The target was the DRBM domain of Ribonuclease 3 from Bartonella bacilliformis: DAKTELQEWAHTQNGVQPQYRVIKRCGLDHDPVFVVEVSVPGFVSEVGEGGSKRHAERAAAEKILRREGM

The starting nanobody, numbered sequentially along its chain, was: AVQLQASGGGFVQPGGSLRLSCAASGFTFSTFSMGWFRQAPGKEREFVSYILPGGDTTYYEDSVKGRFTISRDNSKNTVYLQMNSLRAEDTATYYCAARGIVRIGGPYELVDYWGQGTQVTVSS

In silico complex, binder last:
Amino acid sequence: DAKTELQEWAHTQNGVQPQYRVIKRCGLDHDPVFVVEVSVPGFVSEVGEGGSKRHAERAAAEKILRREGM
Amino acid sequence: AVQLQASGGGFVQPGGSLRLSCAASGFTFSTFSMGWFRQAPGKEREFVSYILPGGDTTYYEDSVKGRFTISRDNSKNTVYLQMNSLRAEDTATYYCAARGIVRIGGPYELVDYWGQGTQVTVSS
């Protein structure tokens, strides 16, 4: 799971933790779109999208991991 | 003290253009994400656009996509919103916001800073 991997990676960097923030929520109640930003202290943040908050968070975490060569 | 000062609003006819600016101070601008939000009278504040610290990643509300462009100049601590093909429905007070992580005596915390806003009025 990308969120778990990011949490472990962030811990090894300086004992920090990733933090997630919803940028926007849109779409219809039965078909929502979440856009979430993930921030890790000392690193540039990333944004992920998904049909749920959890899916958007995973997408954002995957982007940081991919960018950092994980 | 943190300050976000939005400017560049005004009156414009439908189909016209405006460029908003938001000058920032009191935090490390280059590490913060910047955004534009708007609020029409009697309505909730809504998301318009967002730009990550690196400047390469941007997001837009669907109704403004293709018409509005967010950009930033880290050397001037300023975020911009170029608004083209303006419509009456774009009339609102536009606010800039800054989101980032700061350390206040202990753990890192997410913070949101908000500016006062600038008025955009699109009317024939």

None of these binders was made or assayed, and all structures and binding effects are predictions.

The first variant changed binder Pro53 to Asn in CDR2, and predicted affinity increased. Proline had only grazed target Ser45, whereas asparagine hydrogen-bonded to its backbone, and neighboring binder Leu52 gained packing against target Glu37. An amide side chain probably suited the exposed backbone of this target loop. The variant became the working design.

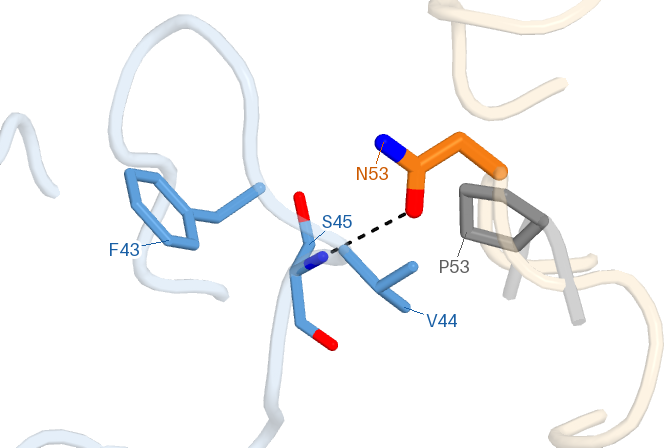
Pro53 to Asn, with the old side chain in gray, the new one in orange, and target Phe43, Val44 and Ser45 in blue. The close-ups each come from a single predicted structure, whose polar contacts are dashed; the text follows the consensus of the predictions, so the two can differ.

Combining Ser33 to Met in CDR1 with Arg99 to Lys and Tyr108 to Ala in CDR3 decreased predicted affinity sharply. Ser33 had hydrogen-bonded to target Glu37, Arg99 had touched target Arg21 and Val22, and Tyr108 had rested against target Val16 and Pro41. The variant could not be placed reliably on the target, and no single replacement could be blamed.

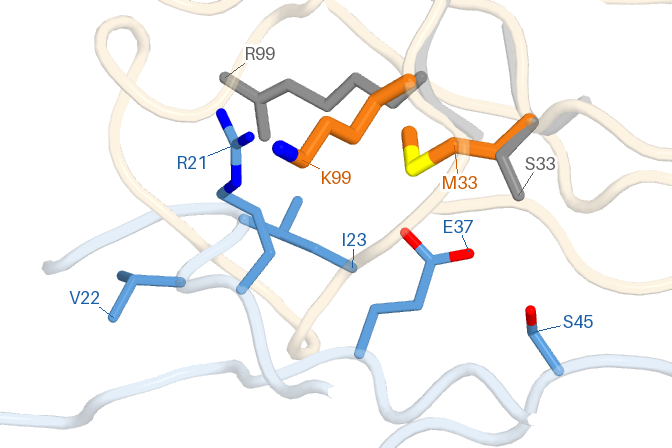
Arg99 to Lys and Ser33 to Met, overlaid on the earlier pose near target Arg21, Val22 and Glu37.

A variant with Asn53 to Pro, Arg99 to Pro and Ile101 to Val was expected to be a much weaker binder. It removed the amide that bonded to target Ser45, constrained the CDR3 backbone, and shortened a side chain lying against target Gln19, Ser39 and Pro41. No dependable complex emerged to show which mattered most.

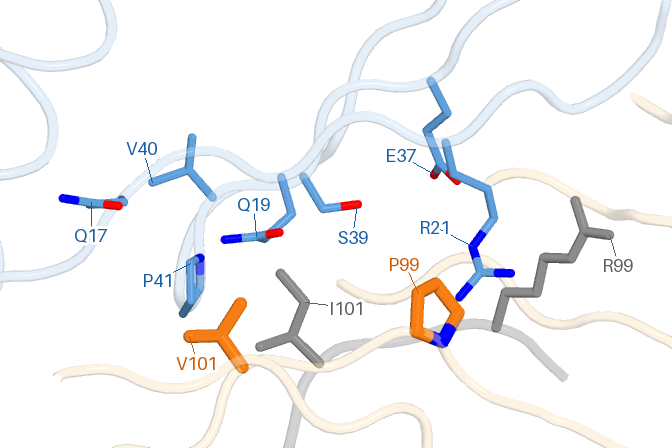
Ile101 to Val and Arg99 to Pro, with target Gln19, Arg21, Ser39 and Pro41.

Ser33 to Met and Arg99 to Lys were next joined by Val111 to Leu, and predicted affinity again decreased greatly. Binder Val111 had made no lasting target contact, and the variant's binding mode was uncertain. Since Tyr108 was intact here, suspicion fell on the two recurring replacements.

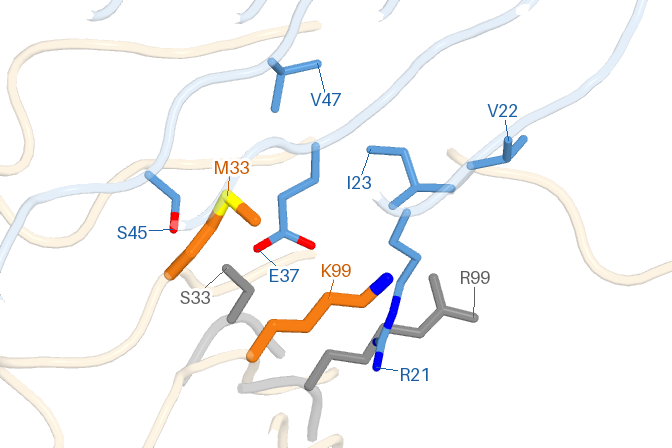
Arg99 to Lys and Ser33 to Met, with target Arg21, Ile23, Glu37 and Val47.

Ser33 to Thr, on its own, decreased predicted affinity steeply. Threonine retained a hydroxyl like the one serine offered target Glu37, yet no convincing complex was found. The site may have had too little room for even an added methyl group, which would also disfavor methionine.

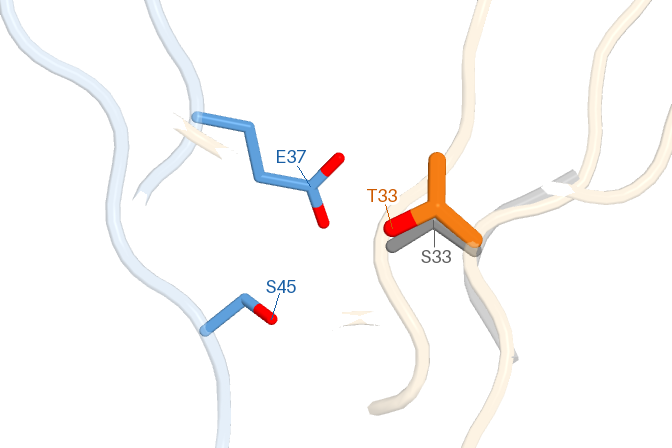
Ser33 to Thr, overlaid on the earlier pose beside target Glu37 and Ser45.

With Tyr50 to Pro in CDR2, the nanobody was expected to be a far weaker binder. Tyrosine had packed against target Ile23 and Glu37 and hydrogen-bonded to the latter. Proline offered neither the aromatic ring nor the hydroxyl and might have distorted the backbone, though there was no trustworthy model of the complex to confirm this.

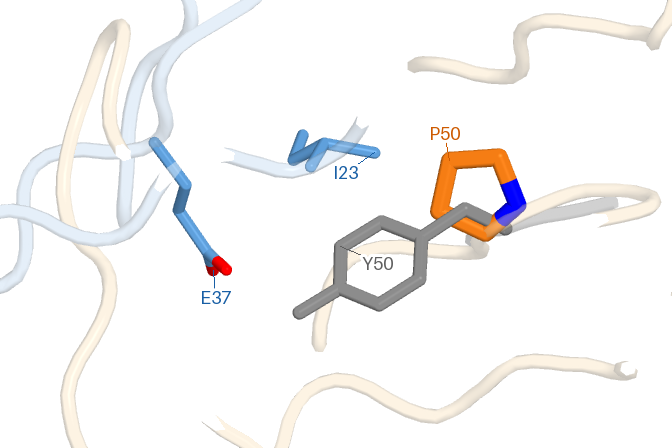
Tyr50 to Pro, overlaid on the earlier pose beside target Ile23 and Glu37.

Changing Tyr108 to Pro brought a large decrease in predicted affinity. Tyrosine had covered target Val16 and Pro41 while making a backbone hydrogen bond with target Gln19. The variant had no well-defined placement, plausibly because proline both removed that cover and reshaped CDR3. The working design still carried only Pro53 to Asn.

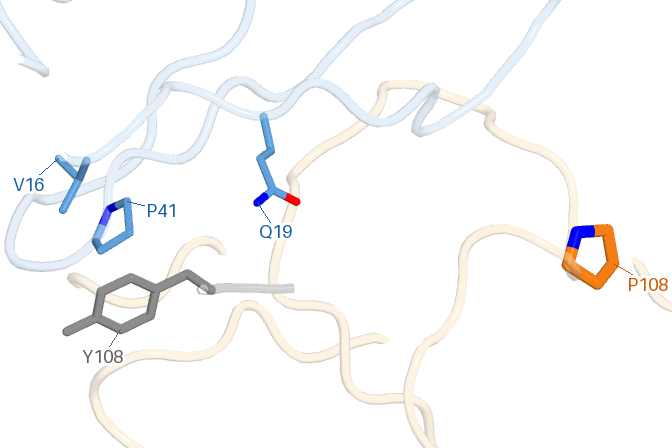
Tyr108 to Pro, overlaid on the earlier pose near target Val16, Gln19 and Pro41.

Arg99 to Met, Ile101 to Leu and Val111 to Thr were made together in CDR3, and predicted affinity increased. Arg99 had held a positive charge close to target Arg21. Methionine kept the packing there without the charge, probably relieving repulsion, although a hydrogen bond to the backbone of target Val22 was lost. Leu101 retained contact with target Gln19, Ser39 and Pro41 and also reached Val40. Binder Thr111 just brushed target Arg21, while binder Leu110 stopped packing against it. The credit could not be divided, and all three replacements entered the working design.

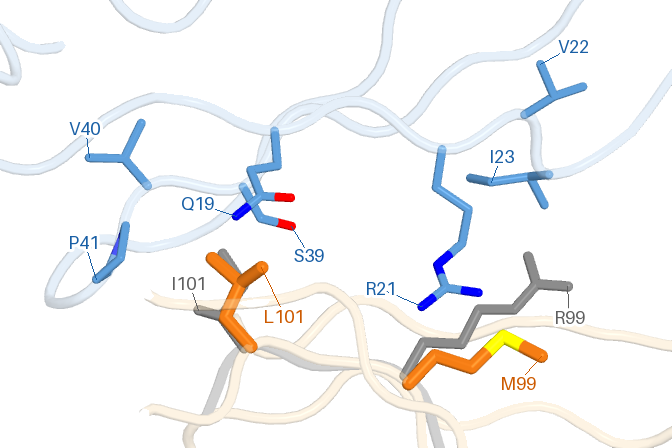
Ile101 to Leu and Arg99 to Met, with target Gln19, Arg21, Ser39, Val40 and Pro41.

The variant carrying Met99 to Pro, Leu101 to Val and Thr111 to Val was expected to be a weaker binder. Pro99 still lay against target Arg21, and Val111 formed a backbone hydrogen bond with it. However, the shorter Val101 kept only target Gln19, losing Ser39, Val40 and Pro41, and binder Tyr108 lost its backbone bond to Gln19. Reduced reach and a stiffer loop were both plausible causes.

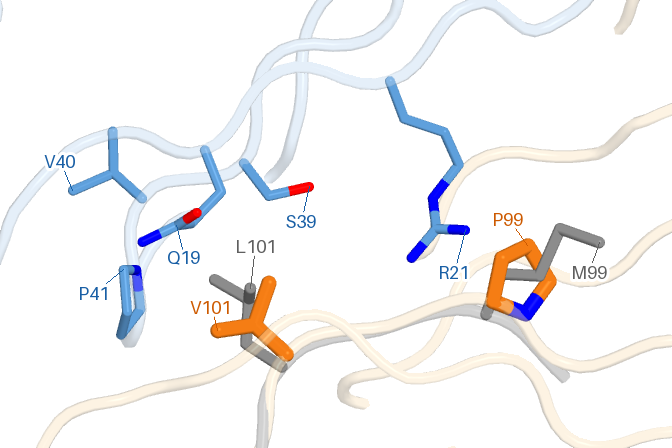
Leu101 to Val and Met99 to Pro, with target Gln19, Arg21, Ser39, Val40 and Pro41.

Tyr108 to Phe left predicted affinity essentially unchanged. Phenylalanine preserved both the packing against target Val16 and Pro41 and the backbone bond with target Gln19, suggesting that the hydroxyl contributed little. The working design kept tyrosine.

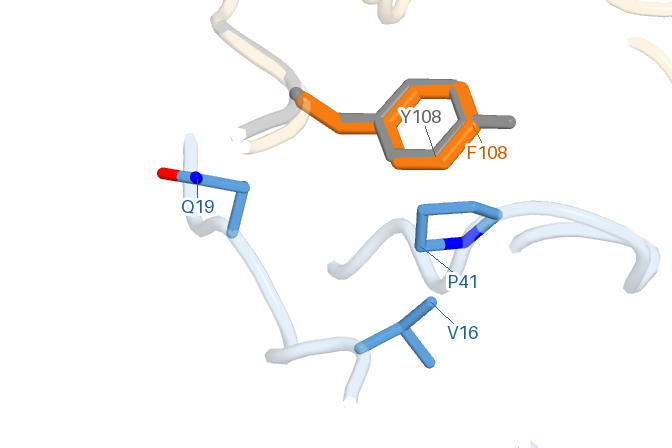
Tyr108 to Phe, with target Val16, Gln19 and Pro41.

After Leu101 to Arg, predicted affinity decreased drastically. Leucine had sat against target Gln19, Ser39, Val40 and Pro41, whereas the variant found no reliable position. A long, charged side chain was probably a poor match for this uncharged patch, which offered no acidic partner.

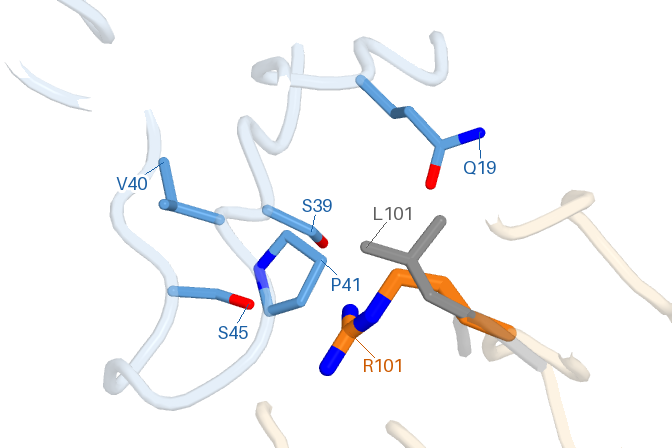
Leu101 to Arg, with target Gln19, Ser39, Val40, Pro41 and Ser45.

Met99 to Ile gave what was expected to be a weaker binder. Both side chains packed against target Arg21, and binder Leu110 even gained a backbone hydrogen bond with target Gln19, so the contacts did not explain the result. Flexible, unbranched methionine may simply have fitted better.

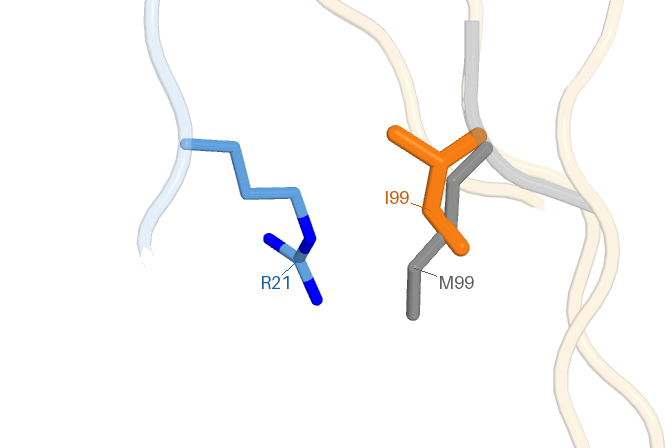
Met99 to Ile beside target Arg21.

Changing Tyr59 to Leu in CDR2 brought a large increase in predicted affinity. Tyrosine had contacted target Val35 and Val47, and leucine held both while adding Ile23. A compact aliphatic side chain seemed to fit these nonpolar strand residues better than a ring. Elsewhere, binder Thr111 gained a backbone hydrogen bond with target Arg21. The improvement came despite the loss of salt bridges from binder Asp62 to target Lys24 and from binder Asp112 to target Arg21. Leu59 joined the working design.

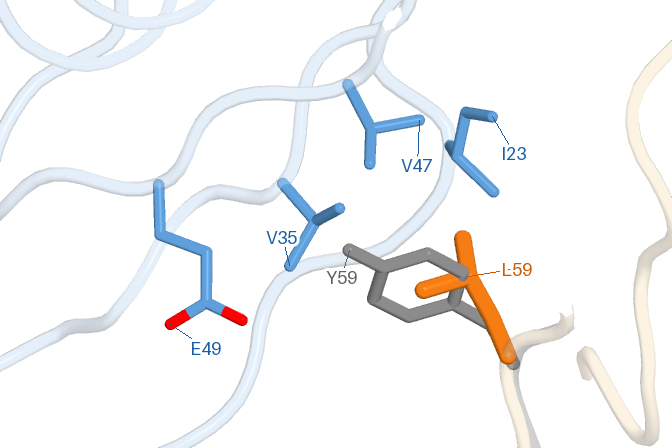
Tyr59 to Leu, with target Ile23, Val35, Val47 and Glu49.

With Tyr108 to Leu, predicted affinity decreased. Leucine maintained the backbone bond with target Gln19 and the packing against Pro41 but no longer reached Val16. Together with the tolerance of phenylalanine, this suggested that a broad aromatic ring was needed to span the patch.

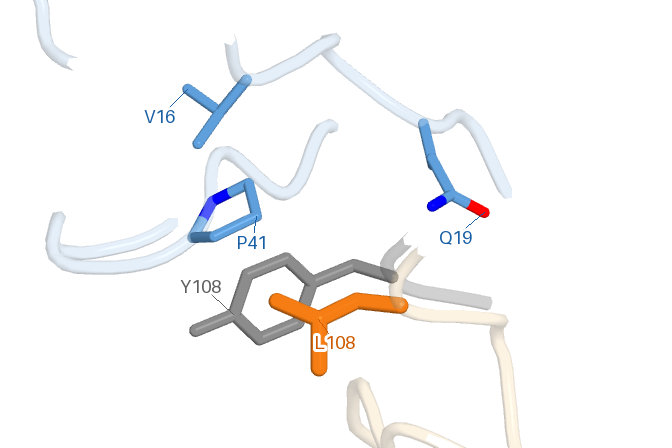
Tyr108 to Leu, with target Val16, Gln19 and Pro41.

The variant returning Asn53 to Pro was expected to be a weaker binder. In the working design, asparagine hydrogen-bonded to the backbone of target Phe43 and Ser45 and leaned on Val44, while proline only skimmed target Glu37 and Ser45. Binder Leu52 also lost packing against those two residues, and binder Leu59 lost target Val47. Asparagine thus appeared to help seat the rest of CDR2, and it was retained.

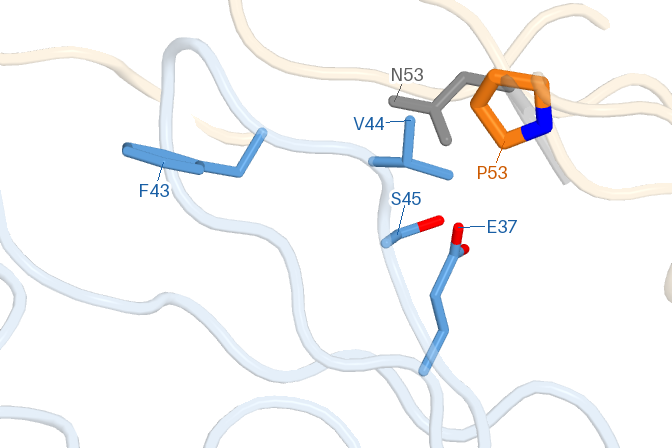
Asn53 to Pro, with target Glu37, Phe43, Val44 and Ser45.

Leu110 to Asp in CDR3 made no appreciable difference to predicted affinity. Packing against target Gln19 and Arg21 gave way to a salt bridge with Arg21, and binder Leu59 lost contact with target Val47. The charge pairing may have roughly offset the lost packing, and the working design kept leucine.

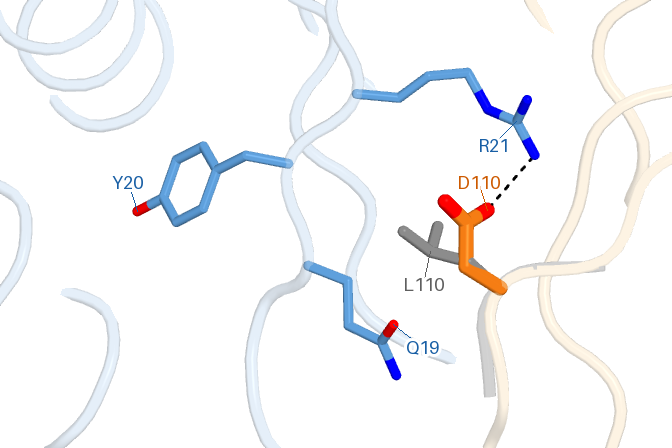
Leu110 to Asp, with target Gln19, Tyr20 and Arg21.

The best design carried Pro53 to Asn, Tyr59 to Leu, Arg99 to Met, Ile101 to Leu and Val111 to Thr. It had a confidently modelled interface and was expected to be a much stronger binder than the starting nanobody.

Its sequence was: AVQLQASGGGFVQPGGSLRLSCAASGFTFSTFSMGWFRQAPGKEREFVSYILNGGDTTLYEDSVKGRFTISRDNSKNTVYLQMNSLRAEDTATYYCAAMGLVRIGGPYELTDYWGQGTQVTVSS

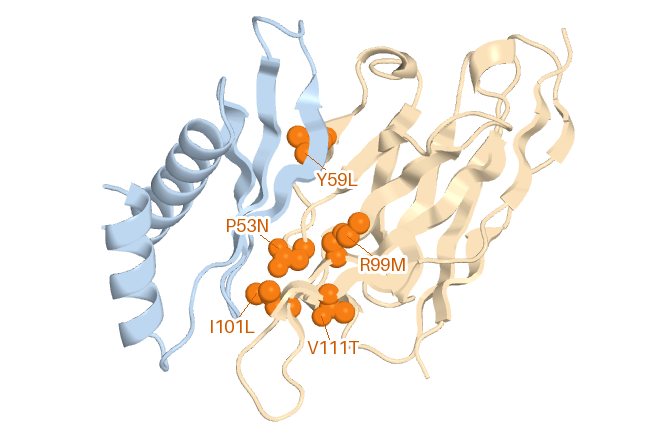
The final complex, with the target in pale blue, the binder in pale orange, and side chains that differ from the start as orange spheres.

Overall, the predictions favored a binder that covered the target's nonpolar patches and hydrogen-bonded to the polar groups beside them. Binder Leu59 suited target Ile23, Val35 and Val47, with binder Phe47 and Leu52 packing nearby. Target Glu37 was served by the hydroxyls of a small Ser33 and an aromatic Tyr50, and the backbone of target Phe43 and Ser45 by the amide of Asn53. In CDR3, the preference was for neutral, flexible methionine at 99 against target Arg21, leucine at 101 against target Gln19, Ser39 and Pro41, and tyrosine or phenylalanine at 108 across target Val16 and Pro41. Binder position 110 accepted either leucine or aspartate.

The predictions argued against proline at binder positions 50, 53 and 108, added bulk at 33, isoleucine at 99, arginine at 101, and loss of the aromatic ring at 108. Lysine or proline at 99 and valine at 101 also appeared unfavorable, though they were tried only alongside other replacements.